# Substitutions in a minibinder against a Bacillaceae glycerophosphodiester phosphodiesterase

Target sequence: MIIRPKIFAHRGASRYAPENTFPAFELAYELGADGIELDVQLSKDQIPVIIHDENLRRTTNGSGFVQDYTFEELSQFDAGSWFSKHYQSTKIPSLEQFLRWVEPKNLIVNIELKTNVLEYQGIEEIIDGLINQFNLSDRTIVSSFNDATIRNLRNINEDLTLAWLTKKRWRDITQLLKDIGANDIHIKSTLLPSGMRKSIQEHEIPFRVYTVNRPITMRKCWQLGADGIVTDVPDIAKKTLQ

Starting minibinder: MSEEALEELLRIIKSAGEISPEEYIDLLEEFAKKYGLFEDDEEMESFREMMMEAAKEDPEEALELYAEIIFDLLFENE

The site on the phosphodiesterase comprises a basic stretch (Lys167, Lys168, Arg169), a central segment from Lys188 to Lys198, and a flank bearing Arg214, Ile216, Arg219 and Lys220. The 78-residue binder meets it mainly through helices 3 and 4. Residues numbered up to 78 are the binder's, and all higher numbers are the target's.

All structures and changes in binding are computational predictions, not measurements. Each mutant is compared with its parent, the best design up to that point.

## Glutamate 64 to glutamine

Glu64, in helix 4, forms a salt bridge with the target's Arg214. With glutamine here, predicted affinity is essentially unchanged, and the parent is kept. Gln64 only grazes Arg214, but Glu61 and Glu68 also pair with that arginine in the parent and may compensate.

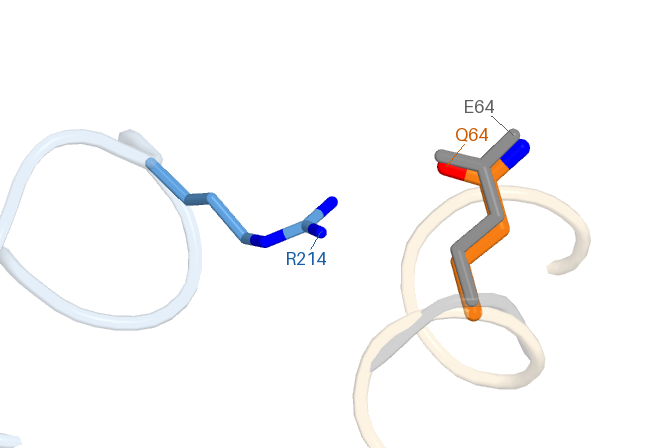
Glutamate 64 to glutamine beside Arg214, with the old side chain gray, the new one orange and target residues blue. Only one of the repeated predictions is pictured each time, with dashes for its possible hydrogen bonds; the description keeps to bonds found in a majority of the models.

## Glutamate 53 to arginine

Glu53, in helix 3, pairs with the target's Lys220. The mutant comes out far behind in the prediction and is discarded. No reliable binding pose emerges, plausibly because a positive charge now faces the lysine.

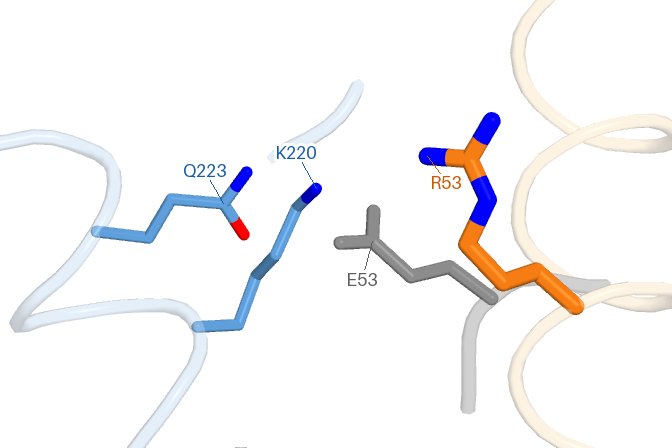
Glutamate 53 to arginine, overlaid on the parent's pose near Lys220 and Gln223.

## Leucine 37 to phenylalanine

Leu37 lies in a loop and hydrogen-bonds to Arg169 through its backbone. Predicted affinity decreases sharply, so leucine stays. The hydrogen bond survives, but Phe47 loses contact with Ser194, and Glu76 no longer rests against Lys168. The bulkier ring may disturb the binder's own packing.

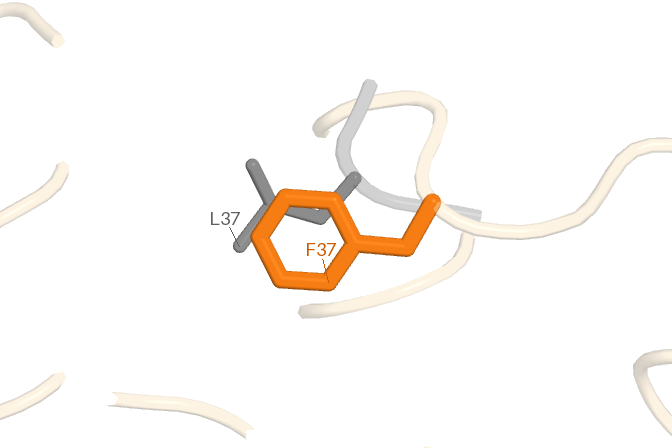
Leucine 37 to phenylalanine, with no target residue near enough to draw.

## Phenylalanine 47 to leucine

Phe47, in helix 3, lies against Pro193 and Ser194. The leucine mutant comes out behind in the prediction and is dropped. Leu47 reaches only Pro193, and although new contacts form elsewhere, the Asp72–Lys188 salt bridge and Glu43's hydrogen bond to Gly195 disappear. A broad ring probably seats the binder better.

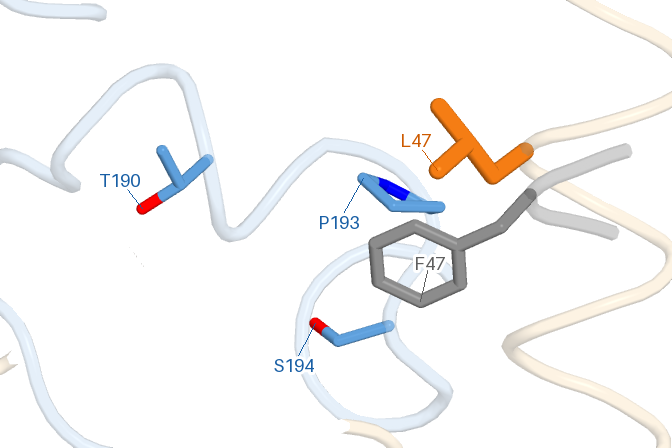
Phenylalanine 47 to leucine, with Thr190, Pro193 and Ser194.

## Glutamate 53 to glutamine

This substitution neutralizes the partner of Lys220. The prediction places mutant and parent level, and the parent is retained. Gln53 scarcely contacts the lysine, so the salt bridge appears dispensable, and arginine's penalty more likely reflects its charge or bulk.

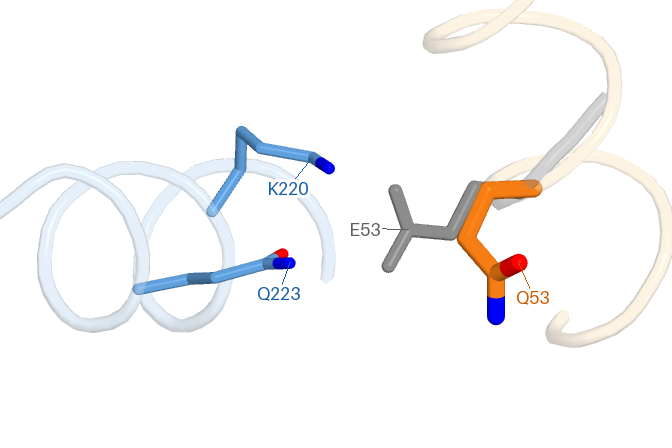
Glutamate 53 to glutamine, with Lys220 and Gln223.

## Glutamate 76 to proline

Glu76, in the C-terminal loop, rests against Lys168 and engages Arg169 through a salt bridge and a hydrogen bond to its backbone. Proline decreases predicted affinity and is not adopted. Pro76 merely brushes Lys167, and Phe47 loses Ser194. Short, rigid and uncharged, proline seems unable to hold this basic stretch.

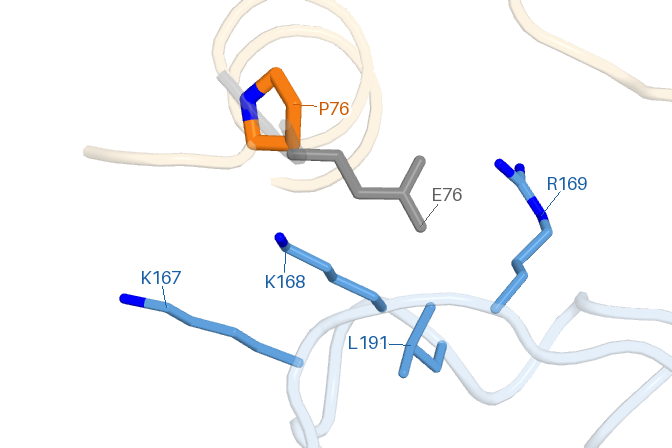
Glutamate 76 to proline, with Lys167, Lys168, Arg169 and Leu191.

## Glutamate 53 to lysine

Lysine replaces the glutamate paired with Lys220. Predicted affinity decreases greatly, and the parent stands. As with arginine, there is no dependable pose. Since glutamine is tolerated, repulsion between like charges is the simplest reading.

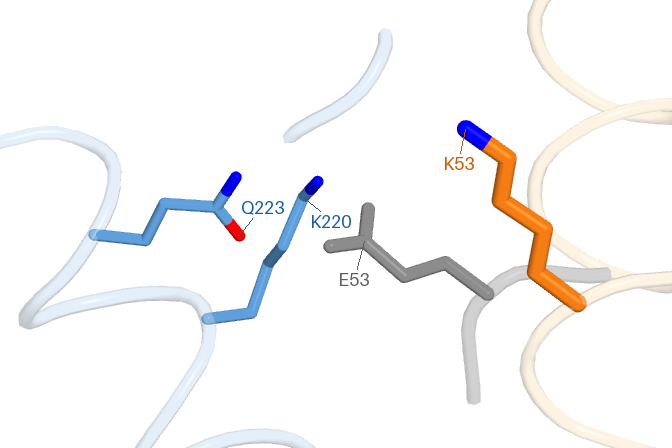
Glutamate 53 to lysine, overlaid on the parent's pose near Lys220 and Gln223.

## Glutamate 68 to aspartate

Glu68, in helix 4, forms a salt bridge with Arg214. Shortening it puts the mutant far behind in the prediction, so glutamate remains. The complex cannot be modelled with confidence. Aspartate may fall short of the arginine or weaken the helix in this parent, but no contacts are available to confirm either.

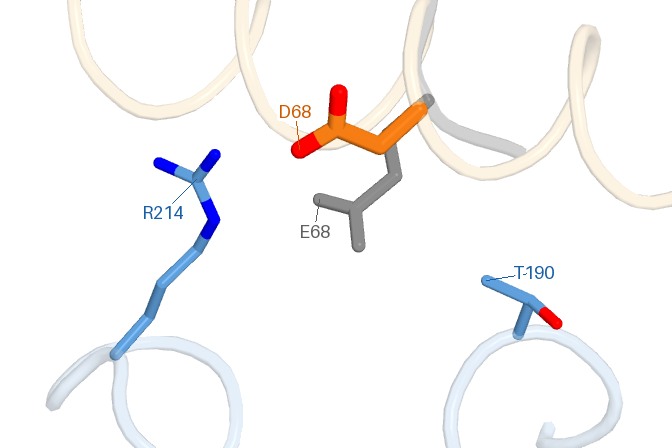
Glutamate 68 to aspartate, overlaid on the parent's pose near Thr190 and Arg214.

## Glutamate 53 to asparagine and glutamate 61 to arginine

Glu53 pairs with Lys220, while Glu61, in helix 4, pairs with Arg214 and lies against Ile216. Together the substitutions cause a large decrease in predicted affinity, and neither is kept. No credible pose is found. Arg61 could repel Arg214, but its effect cannot be separated from that of Asn53.

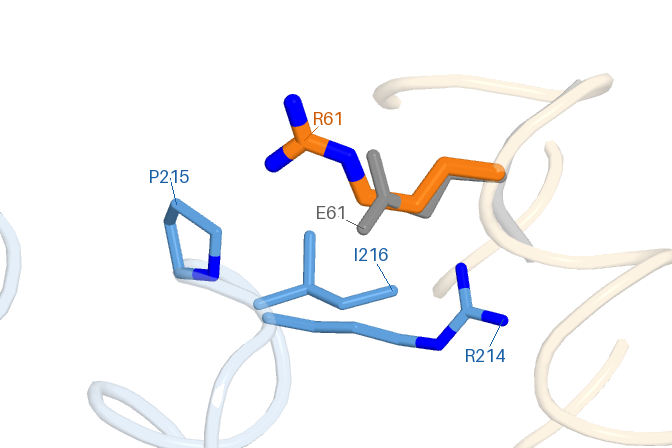
Glutamate 61 to arginine, overlaid on the parent's pose near Arg214, Pro215 and Ile216.

## Proline 21 to alanine and phenylalanine 47 to tyrosine

Pro21, in helix 2, has no consistent target contact, whereas Phe47 covers Pro193 and Ser194. The double mutant comes out ahead in the prediction and becomes the parent. Tyr47 preserves the ring contacts and adds a hydrogen bond to the Thr190 backbone, and Leu65 now meets Arg214. The hydroxyl may help, but so may Ala21, which stays off the interface yet could steady its helix.

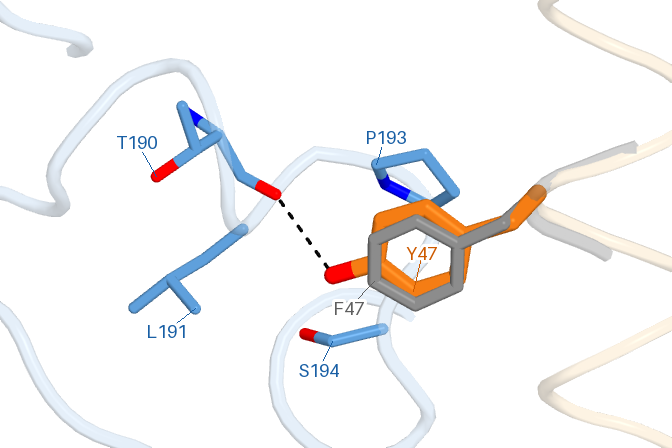
Phenylalanine 47 to tyrosine, with Thr190, Leu191, Pro193 and Ser194.

## Tyrosine 47 to phenylalanine and leucine 65 to phenylalanine

Tyr47 touches Pro193 and Ser194 and bonds to Thr190, while Leu65, in helix 4, sits against Arg214 and Ile216. Predicted affinity decreases, and the parent keeps both residues. Phe47 retains the packing without the hydrogen bond, and Phe65 lies against Ser189 and Thr190 instead of leucine's partners. Either change could be responsible.

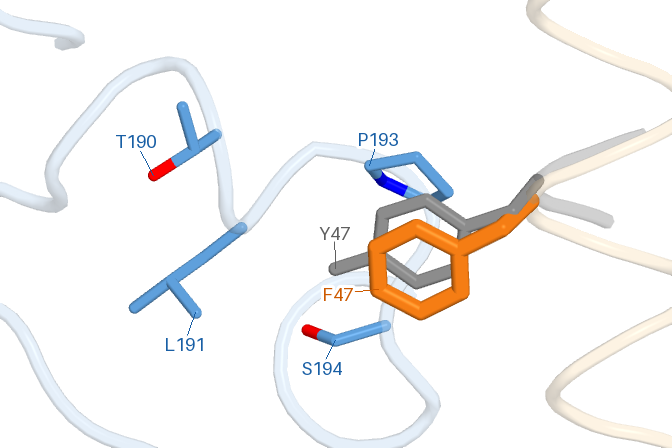
Tyrosine 47 to phenylalanine, with Thr190, Leu191, Pro193 and Ser194.

## Leucine 9 to alanine

Leu9, in helix 1, makes no lasting contact with the target. With alanine, predicted affinity increases, and the substitution is carried forward. Ala9 also stays off the interface, while Glu61 and Leu65 lose contact with Ile216. The contacts do not explain the gain.

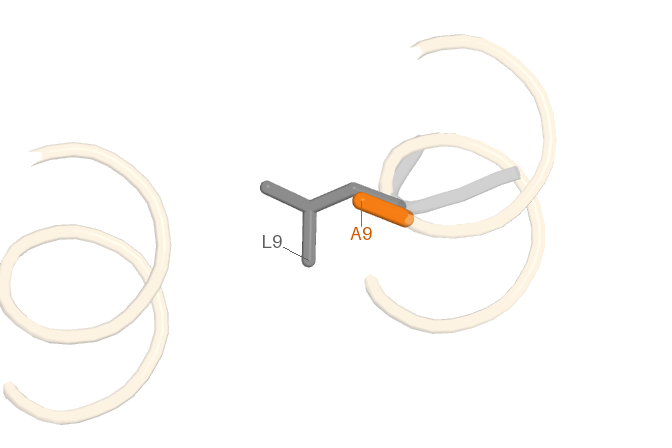
Leucine 9 to alanine, with no target residue close enough to show.

## Alanine 54 to isoleucine

Ala54, in helix 3, only just reaches Ile216. This mutant comes out ahead in the prediction and replaces the parent. Ile54 nestles against Ile216, probably burying more of its hydrophobic surface. Elsewhere, Asp58 pairs with Arg214, Glu61 hydrogen-bonds to Thr217 and Leu65 meets Thr190, while the Glu42–Lys198 salt bridge and some packing around Pro193 and Ser194 are lost.

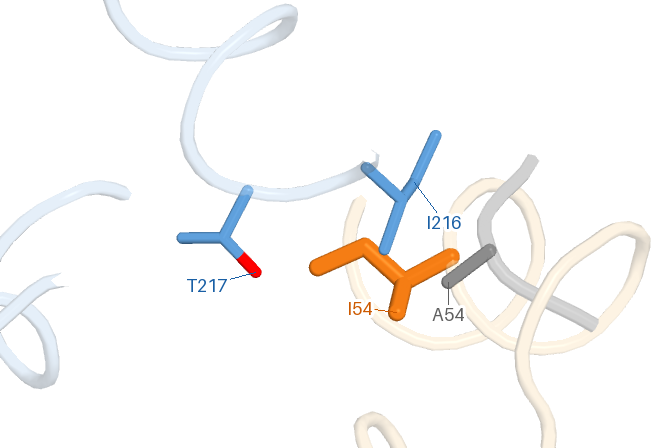
Alanine 54 to isoleucine, with Ile216 and Thr217.

## Glutamate 68 to aspartate in the Ile54 parent

Glu68 now pairs with Lys188 rather than Arg214, and also lies against Thr190. Aspartate leaves predicted affinity about the same and is not carried forward. Asp68 only skims Thr190. The contrast with the same substitution earlier suggests that this parent depends less on position 68, perhaps because other residues now secure Arg214.

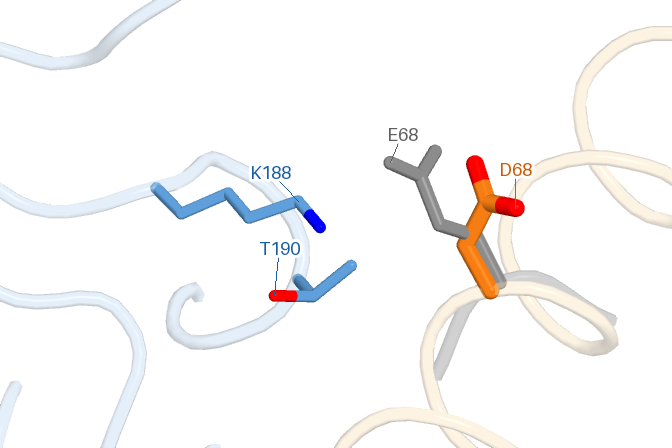
Glutamate 68 to aspartate, with Lys188 and Thr190.

## Glutamate 68 to glutamine

Glutamine keeps the length of Glu68 but removes the charge that pairs with Lys188. The mutant comes out neither ahead nor behind in the prediction, and the parent stays. Gln68 touches Lys188 and Thr190 only lightly. Asp72, which also pairs with Lys188, may suffice.

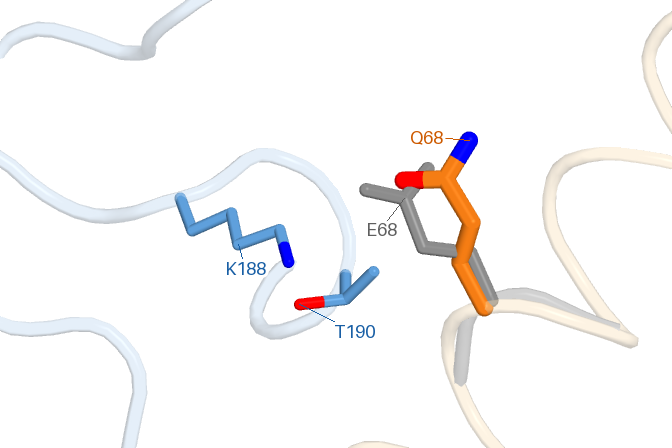
Glutamate 68 to glutamine, with Lys188 and Thr190.

## Glutamate 43 to arginine

Glu43, in helix 3, forms a salt bridge with Arg169 and a hydrogen bond to the Gly195 backbone. Reversing its charge decreases predicted affinity, so glutamate is retained. Arg43 loses both interactions, makes only glancing contact with Gly195, and is probably repelled by Arg169.

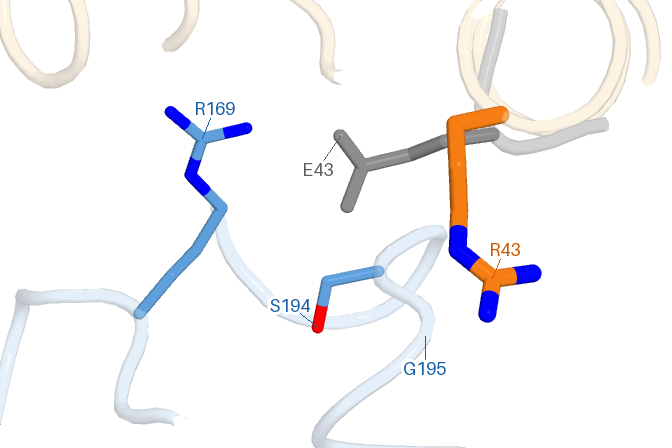
Glutamate 43 to arginine, with Arg169, Ser194 and Gly195.

## The resulting design and the target's preferences

The best design combines leucine 9 to alanine, proline 21 to alanine, phenylalanine 47 to tyrosine and alanine 54 to isoleucine. Its interface is modelled with confidence, and it comes out far ahead of the starting design in the prediction.

Final minibinder: MSEEALEEALRIIKSAGEISAEEYIDLLEEFAKKYGLFEDDEEMESYREMMMEIAKEDPEEALELYAEIIFDLLFENE

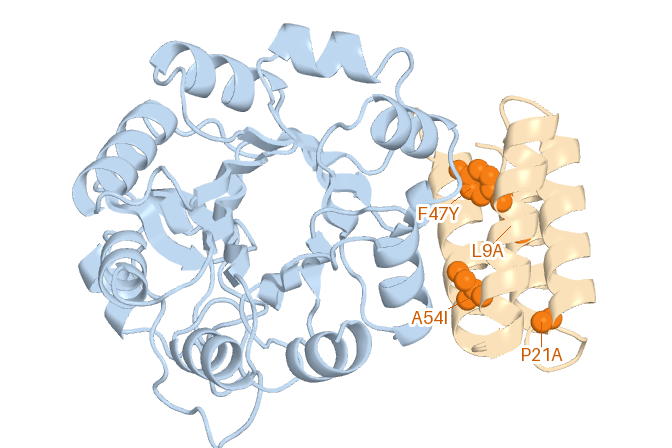
The final complex, with the target pale blue, the binder pale orange and side chains that differ from the start as orange spheres.

The predictions favor a hydrophobic center surrounded by acidic residues. At the center, the binder needs an aromatic ring at position 47 over the target's Pro193 and Ser194, and a substantial nonpolar side chain such as Ile54 against Ile216. Tyr47 is the ring carried forward, although its benefit is not isolated and its Thr190 hydrogen bond is not among the final model's contacts. Met50, never varied, covers Leu192 and Pro193.

Around this center, the predictions favor Glu43 and Glu76 facing Arg169, Asp72 at Lys188 and Thr190, and a cluster of acids around Arg214. Some salt bridges appear expendable individually: glutamine is tolerated at 53 and 64 in the starting design, and at 68 in the final one. The substitutions to avoid are positive charges at 43 or 53, phenylalanine at 37, leucine at 47 and proline at 76, along with aspartate at 68 when that position pairs with Arg214.